# Designing a nanobody against D-alanyl carrier protein

The target is D-alanyl carrier protein from Bacillus mycoides.

Target sequence: MAEFKEQVLDILEEVCENDIVKENLDVQLFEEGILDSFAVVSLLVEFQERLEIEVSISDFDRDEWATPNMVIKKLEEIR

Starting nanobody, numbered sequentially along its chain: QVQLVESGGGPVEAGGSLRLSCAASGRTLENYLVAWFRQAPGKEREFLSVLRPALGPPSIADSVKGRFTMSRDPAKITVYLQMNGLKPEDTAVYYCAARRYVYRGGEERLGGLVDWGQGTQVTVSS

All structures and binding effects described here are computed predictions, not measurements.

## The hydrophobic patch and its rim

The first design makes the substitutions L33A/V114I. The binder's L33, in CDR1, rests against target F38, S42 and V45, and its V114, in CDR3, also meets F38. The design ranks far worse than the start and cannot be placed reliably on the target. Alanine may leave a cavity, or isoleucine may crowd F38; the pair does not distinguish these effects.

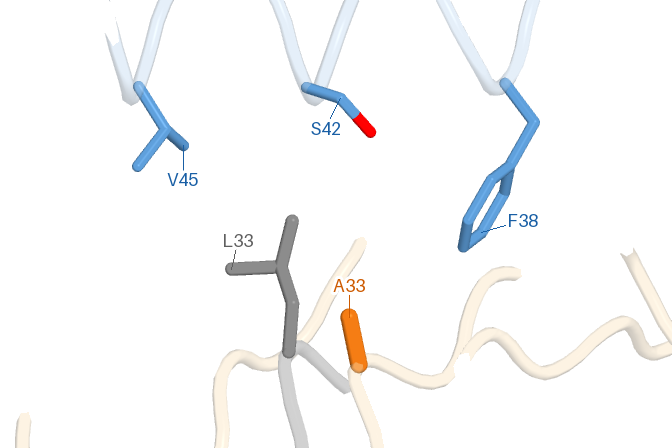
L33A beside target F38, S42 and V45, with the old side chain gray, the new one orange and target residues blue. Each close-up shows one of several predicted models, with close polar atoms joined by dashes; the text counts only contacts that most of the models share.

Y101F, again made on the starting sequence, removes the hydroxyl from a CDR3 tyrosine that hydrogen-bonds to target E46. It ranks worse. Phenylalanine only grazes E46, and although contacts shift elsewhere, the missing hydrogen bond is the simplest explanation.

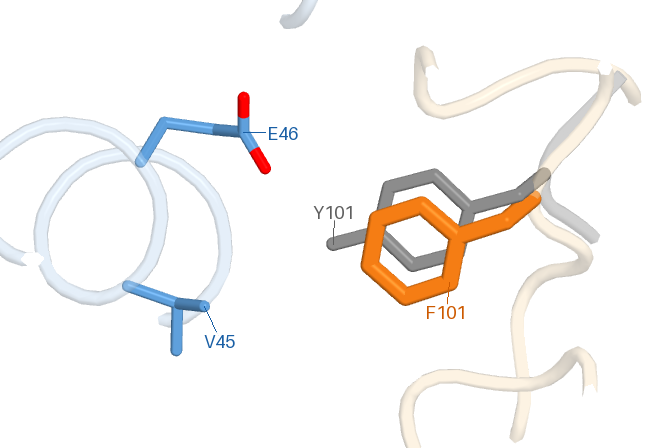
Y101F with target V45 and E46.

L55R/G111S changes a CDR2 leucine with no lasting target contact and a CDR3 glycine that brushes target E17. This design ranks better and becomes the best so far. R55 lightly touches target E49, S111 remains marginal at E17, and binder R52 loses its packing against V45 and E49. Positive charge near an acidic surface may help, but the contacts do not clearly explain the gain.

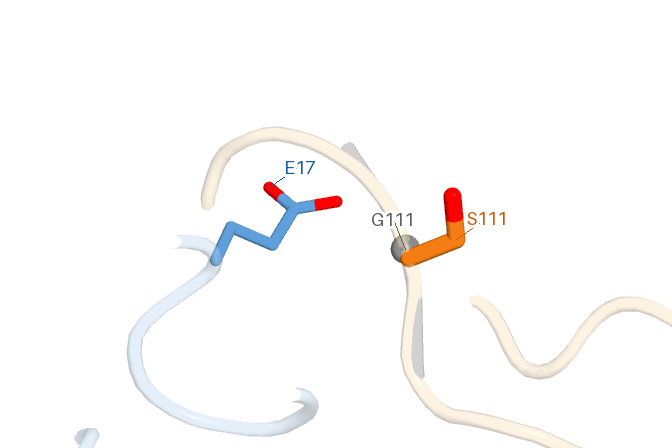
G111S next to target E17.

## Charged contacts and the neighboring core

R99N/R109P replaces two CDR3 arginines. R99 forms a salt bridge with target E17, hydrogen-bonds to the backbone of V15 and lies against F38, while R109 contacts and pairs with target E14. The result ranks far worse than the best design so far, with no dependable binding geometry. Neither replacement can form a salt bridge, and proline may also distort the loop.

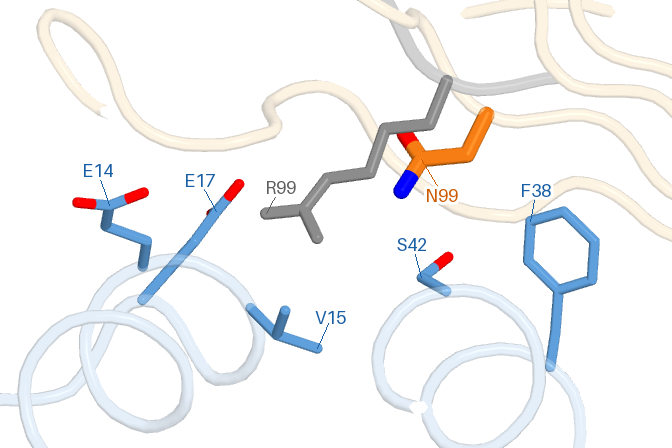
R99N with target E14, V15, E17, F38 and S42.

In L33G/R52K, the leucine covering target F38, S42 and V45 changes along with the CDR2 arginine paired with target E49. The design ranks far worse, and its position on the target is uncertain. Lysine keeps the charge, so suspicion falls on the lost leucine side chain, though lysine may also pair less well than arginine.

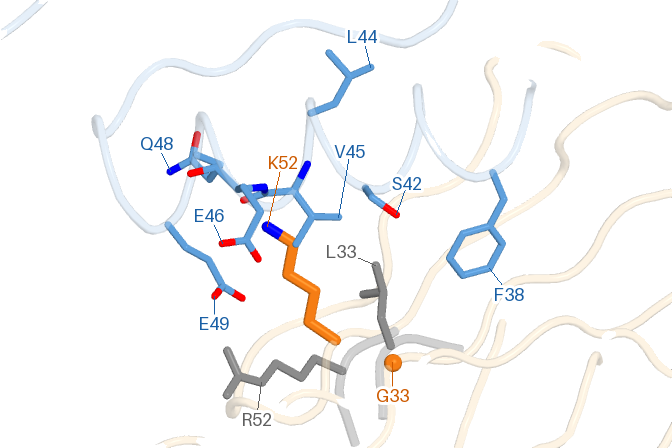
L33G/R52K overlaid on the earlier design's pose, with target F38, S42, V45 and E49 among the residues drawn.

A35R/R52G/R99L alters a CDR1 alanine lying against target F38 and the arginines paired with target E49 and E17. It too ranks far worse, without a credible docked structure. A bulky charge where alanine fitted could be responsible, as could the removal of either arginine.

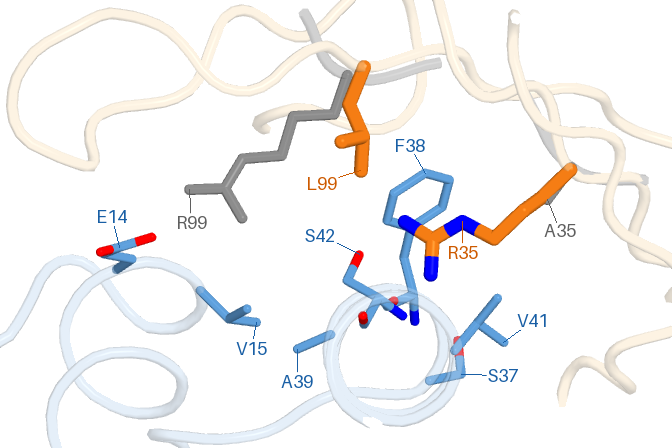
R99L and A35R overlaid on the earlier design's pose, near target V15, S37, F38 and V41.

R55Y/Y101F replaces the arginine at the edge of target E49 and the tyrosine bonded to E46. This combination ranks far worse. Y55 makes no persistent contact, and F101 only skims V45 and E46. Binder R52 regains V45, but R109 comes close to the like charge of target R50. Since Y101F alone cost less on the starting sequence, R55Y may add to the penalty.

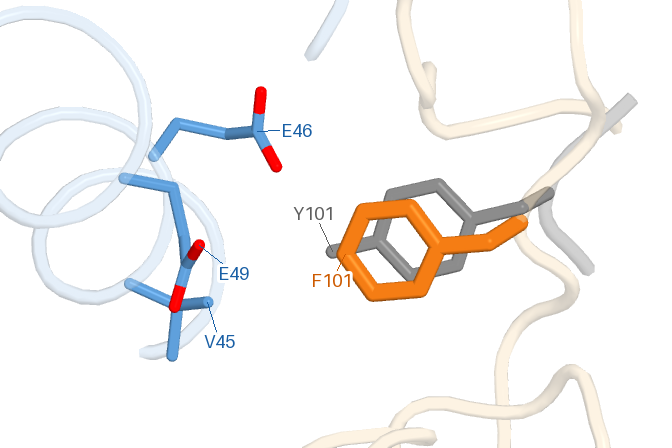
Y101F with target V45, E46 and E49.

L33P/Y101R/G112E involves the leucine on the hydrophobic patch, the tyrosine at target E46 and a CDR3 glycine whose backbone hydrogen-bonds to target E17. The design ranks far worse, and no trustworthy complex emerges. Proline could disturb the backbone, and glutamate could repel E17. Any separate effect of R101 is hidden.

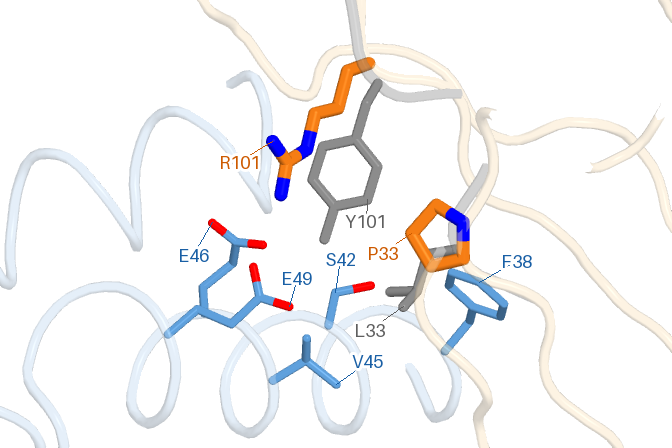
L33P/Y101R overlaid on the earlier design's pose, with target F38, S42, V45, E46 and E49.

E107R reverses the charge of a CDR3 residue that sat near target E14 in the starting design but has no stable contact in the best design so far. It ranks better and is carried forward. R107 forms a salt bridge with E14, which appears to outweigh its proximity to the positive target R50. As a single substitution, this is direct evidence that the predictions favor positive charge here.

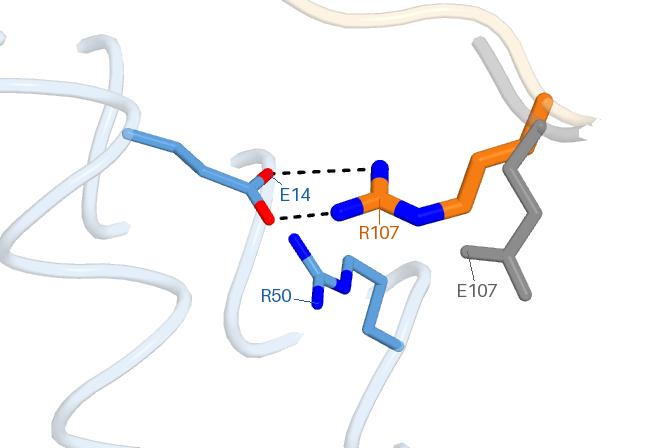
E107R with target E14 and R50.

## Around target F38 and V45

L33M puts a longer, more flexible side chain in place of the leucine touching target F38, S42 and V45. It ranks worse. Methionine reaches the same residues, and binder R52 recovers its packing against V45 and E49, while a hydrogen bond from binder D62 to target S58 disappears. These mixed changes offer no clear cause.

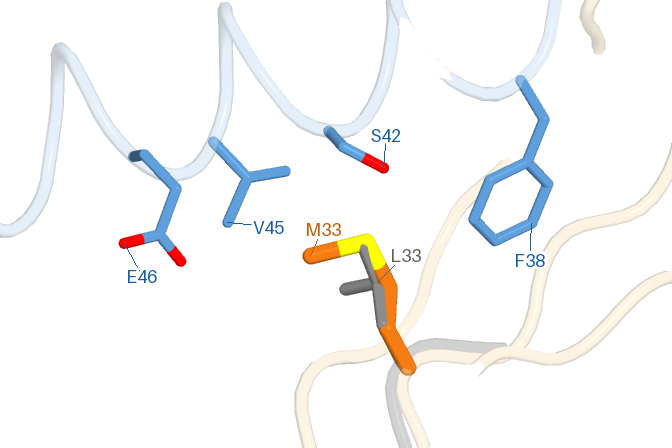
L33M with target F38, S42, V45 and E46.

R99L/Y101F exchanges the arginine spanning target V15, E17 and F38, and the tyrosine bonded to E46, for nonpolar residues. The pair ranks far worse and yields no reliable placement. Hydrophobic bulk probably cannot replace the salt bridge and hydrogen bonds of the original side chains.

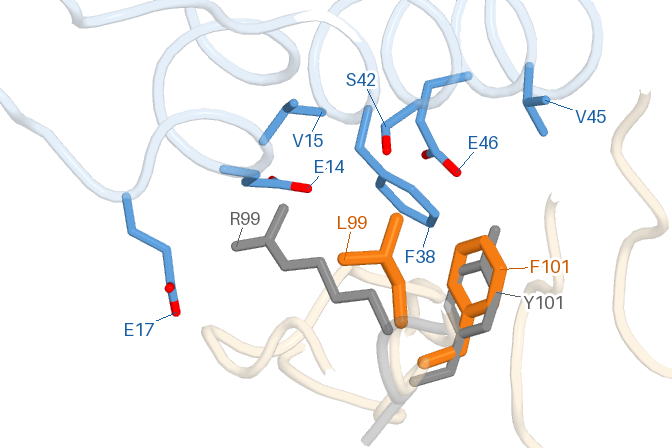
R99L/Y101F overlaid on the earlier design's pose, with target V15, E17, F38 and E46 among the residues drawn.

A97S/S111N changes a CDR3 alanine set against target F38 and the serine on the fringe of E17. This design ranks worse, although both positions keep their contacts. A hydroxyl beside the aromatic ring may be poorly accommodated, but N111 could also contribute.

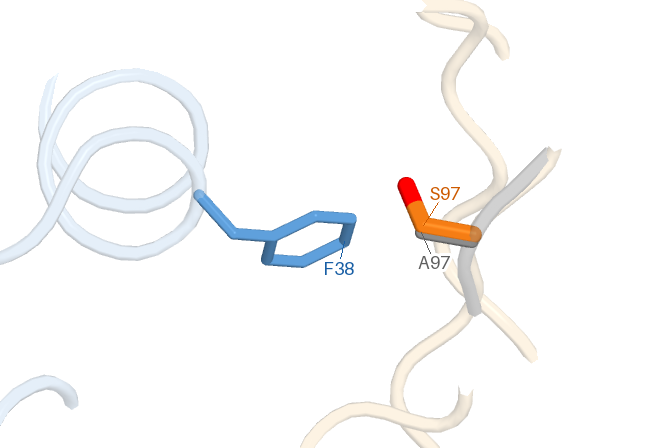
A97S beside target F38.

L33M/P53V/P58R revisits the leucine on target F38, S42 and V45 and replaces two CDR2 prolines that make no regular contact. It ranks better, and all three substitutions enter the best design so far. M33 keeps the leucine's partners and V53 stays out of contact, while binder R58 lies along target V45 and forms a salt bridge with E49. Binder R52 also settles against V45, and L110 against E46. Because L33M alone ranked worse, the CDR2 changes probably supply the gain, with R58 the likelier source.

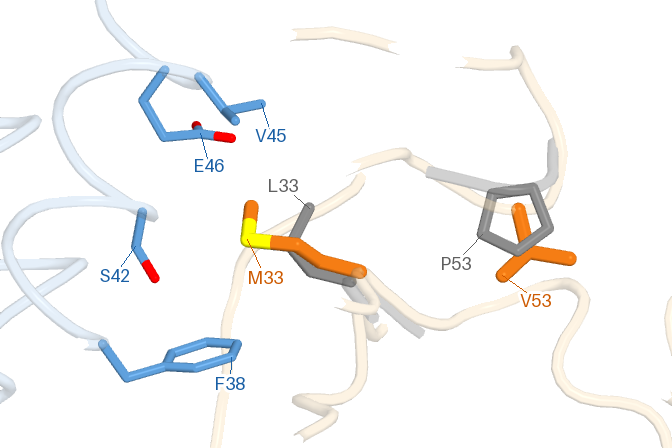
L33M and P53V, with target F38, S42, V45 and E46.

M33N puts a short, polar side chain where methionine covers target F38, S42 and V45. The design ranks worse. Asparagine makes only glancing contact with F38 and V45, and binder R52 loses V45, although Y101 gains packing against E46. The patch seems to need more nonpolar surface than asparagine offers.

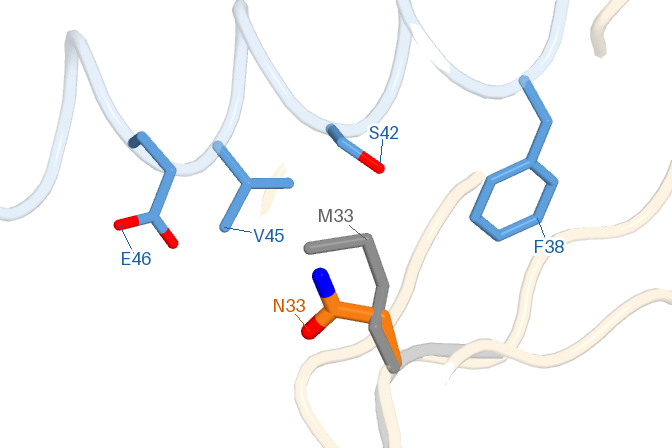
M33N with target F38, S42, V45 and E46.

R52H/A98I/R99S changes the arginine on target V45 and E49, a CDR3 alanine just touching F38, and the arginine on V15, E17 and F38. It ranks far worse. H52 scarcely reaches E49, I98 remains peripheral, and S99 retains only F38. Binder V50 and R58 also lose V45, and Y101 loses its hydrogen bond. New packing by R107, R109 and L110 apparently cannot make up for these losses and the missing salt bridges.

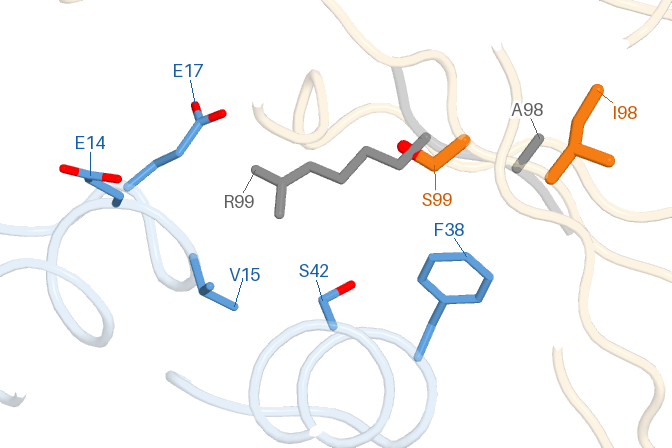
R99S and A98I with target E14, V15, E17, F38 and S42.

A35G removes just the methyl group that meets target F38. It ranks worse. Glycine hardly contacts the ring, suggesting that even this small group fills useful space, though added backbone flexibility may matter too.

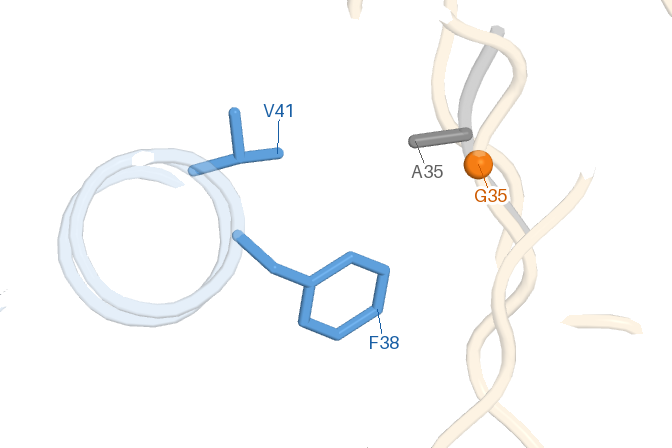
A35G with target F38 and V41.

M33Y/L110A/V114L alters the methionine on the hydrophobic patch, the CDR3 leucine against target E46 and the valine against F38. The design ranks far worse, leaving the binding arrangement unresolved. Tyrosine and leucine may overfill the space around F38, while alanine could give up contact with E46.

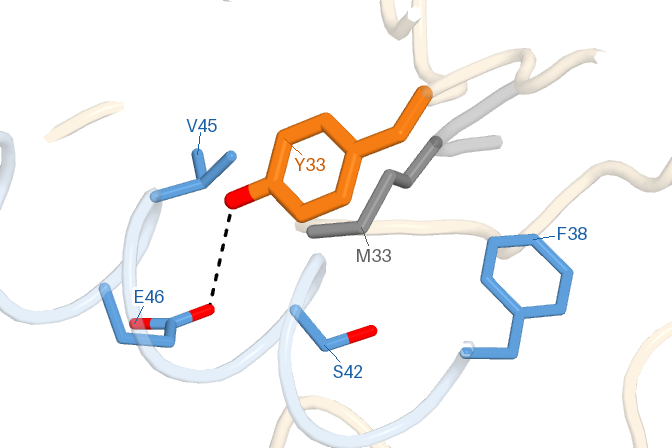
M33Y with target F38, S42, V45 and E46.

## What the target wants from a binder

The best design overall carries L33M/P53V/L55R/P58R/E107R/G111S. It ranks far better than the start, and its interface is predicted with confidence.

Final sequence: QVQLVESGGGPVEAGGSLRLSCAASGRTLENYMVAWFRQAPGKEREFLSVLRVARGPRSIADSVKGRFTMSRDPAKITVYLQMNGLKPEDTAVYYCAARRYVYRGGRERLSGLVDWGQGTQVTVSS

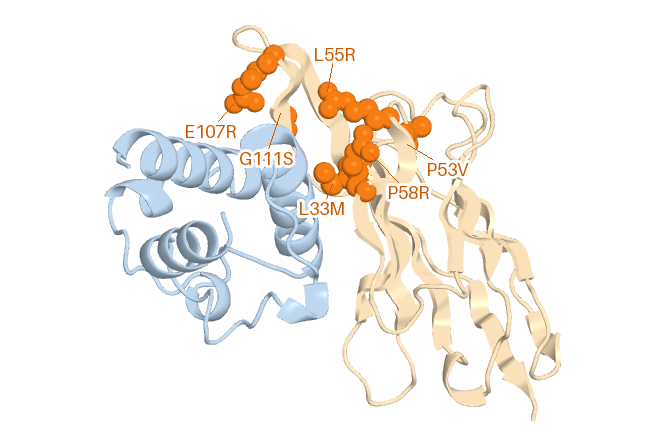
The final complex, with the target pale blue, the binder pale orange and side chains that differ from the start shown as orange spheres.

The predictions favor a closely fitted nonpolar surface over target F38, V41 and V45. Binder position 33 suits leucine or methionine, with leucine ahead in the direct comparison. Small alanines at 35 and 97, together with V114, fit around F38. Binder F37, F47 and V50 complete this surface, although they were never varied.

Around that core, the predictions favor arginines facing the target's glutamates: binder R52, R55 and R58 at E49, R99 at E17, and R107 and R109 at E14. Only R107 was tested in isolation, but every design replacing R52 or R99 ranks far worse. Hydrogen bonds link binder Y101 to target E46, the G112 backbone to E17, and D62 to S58.

The changes to avoid, by these predictions, are removing the Y101 hydroxyl, shrinking position 35, or making position 33 short and polar. Combinations that strip the arginines or add bulk around target F38 also fare poorly. The designs that rank better all preserve the nonpolar core while adding positive charge at its acidic rim.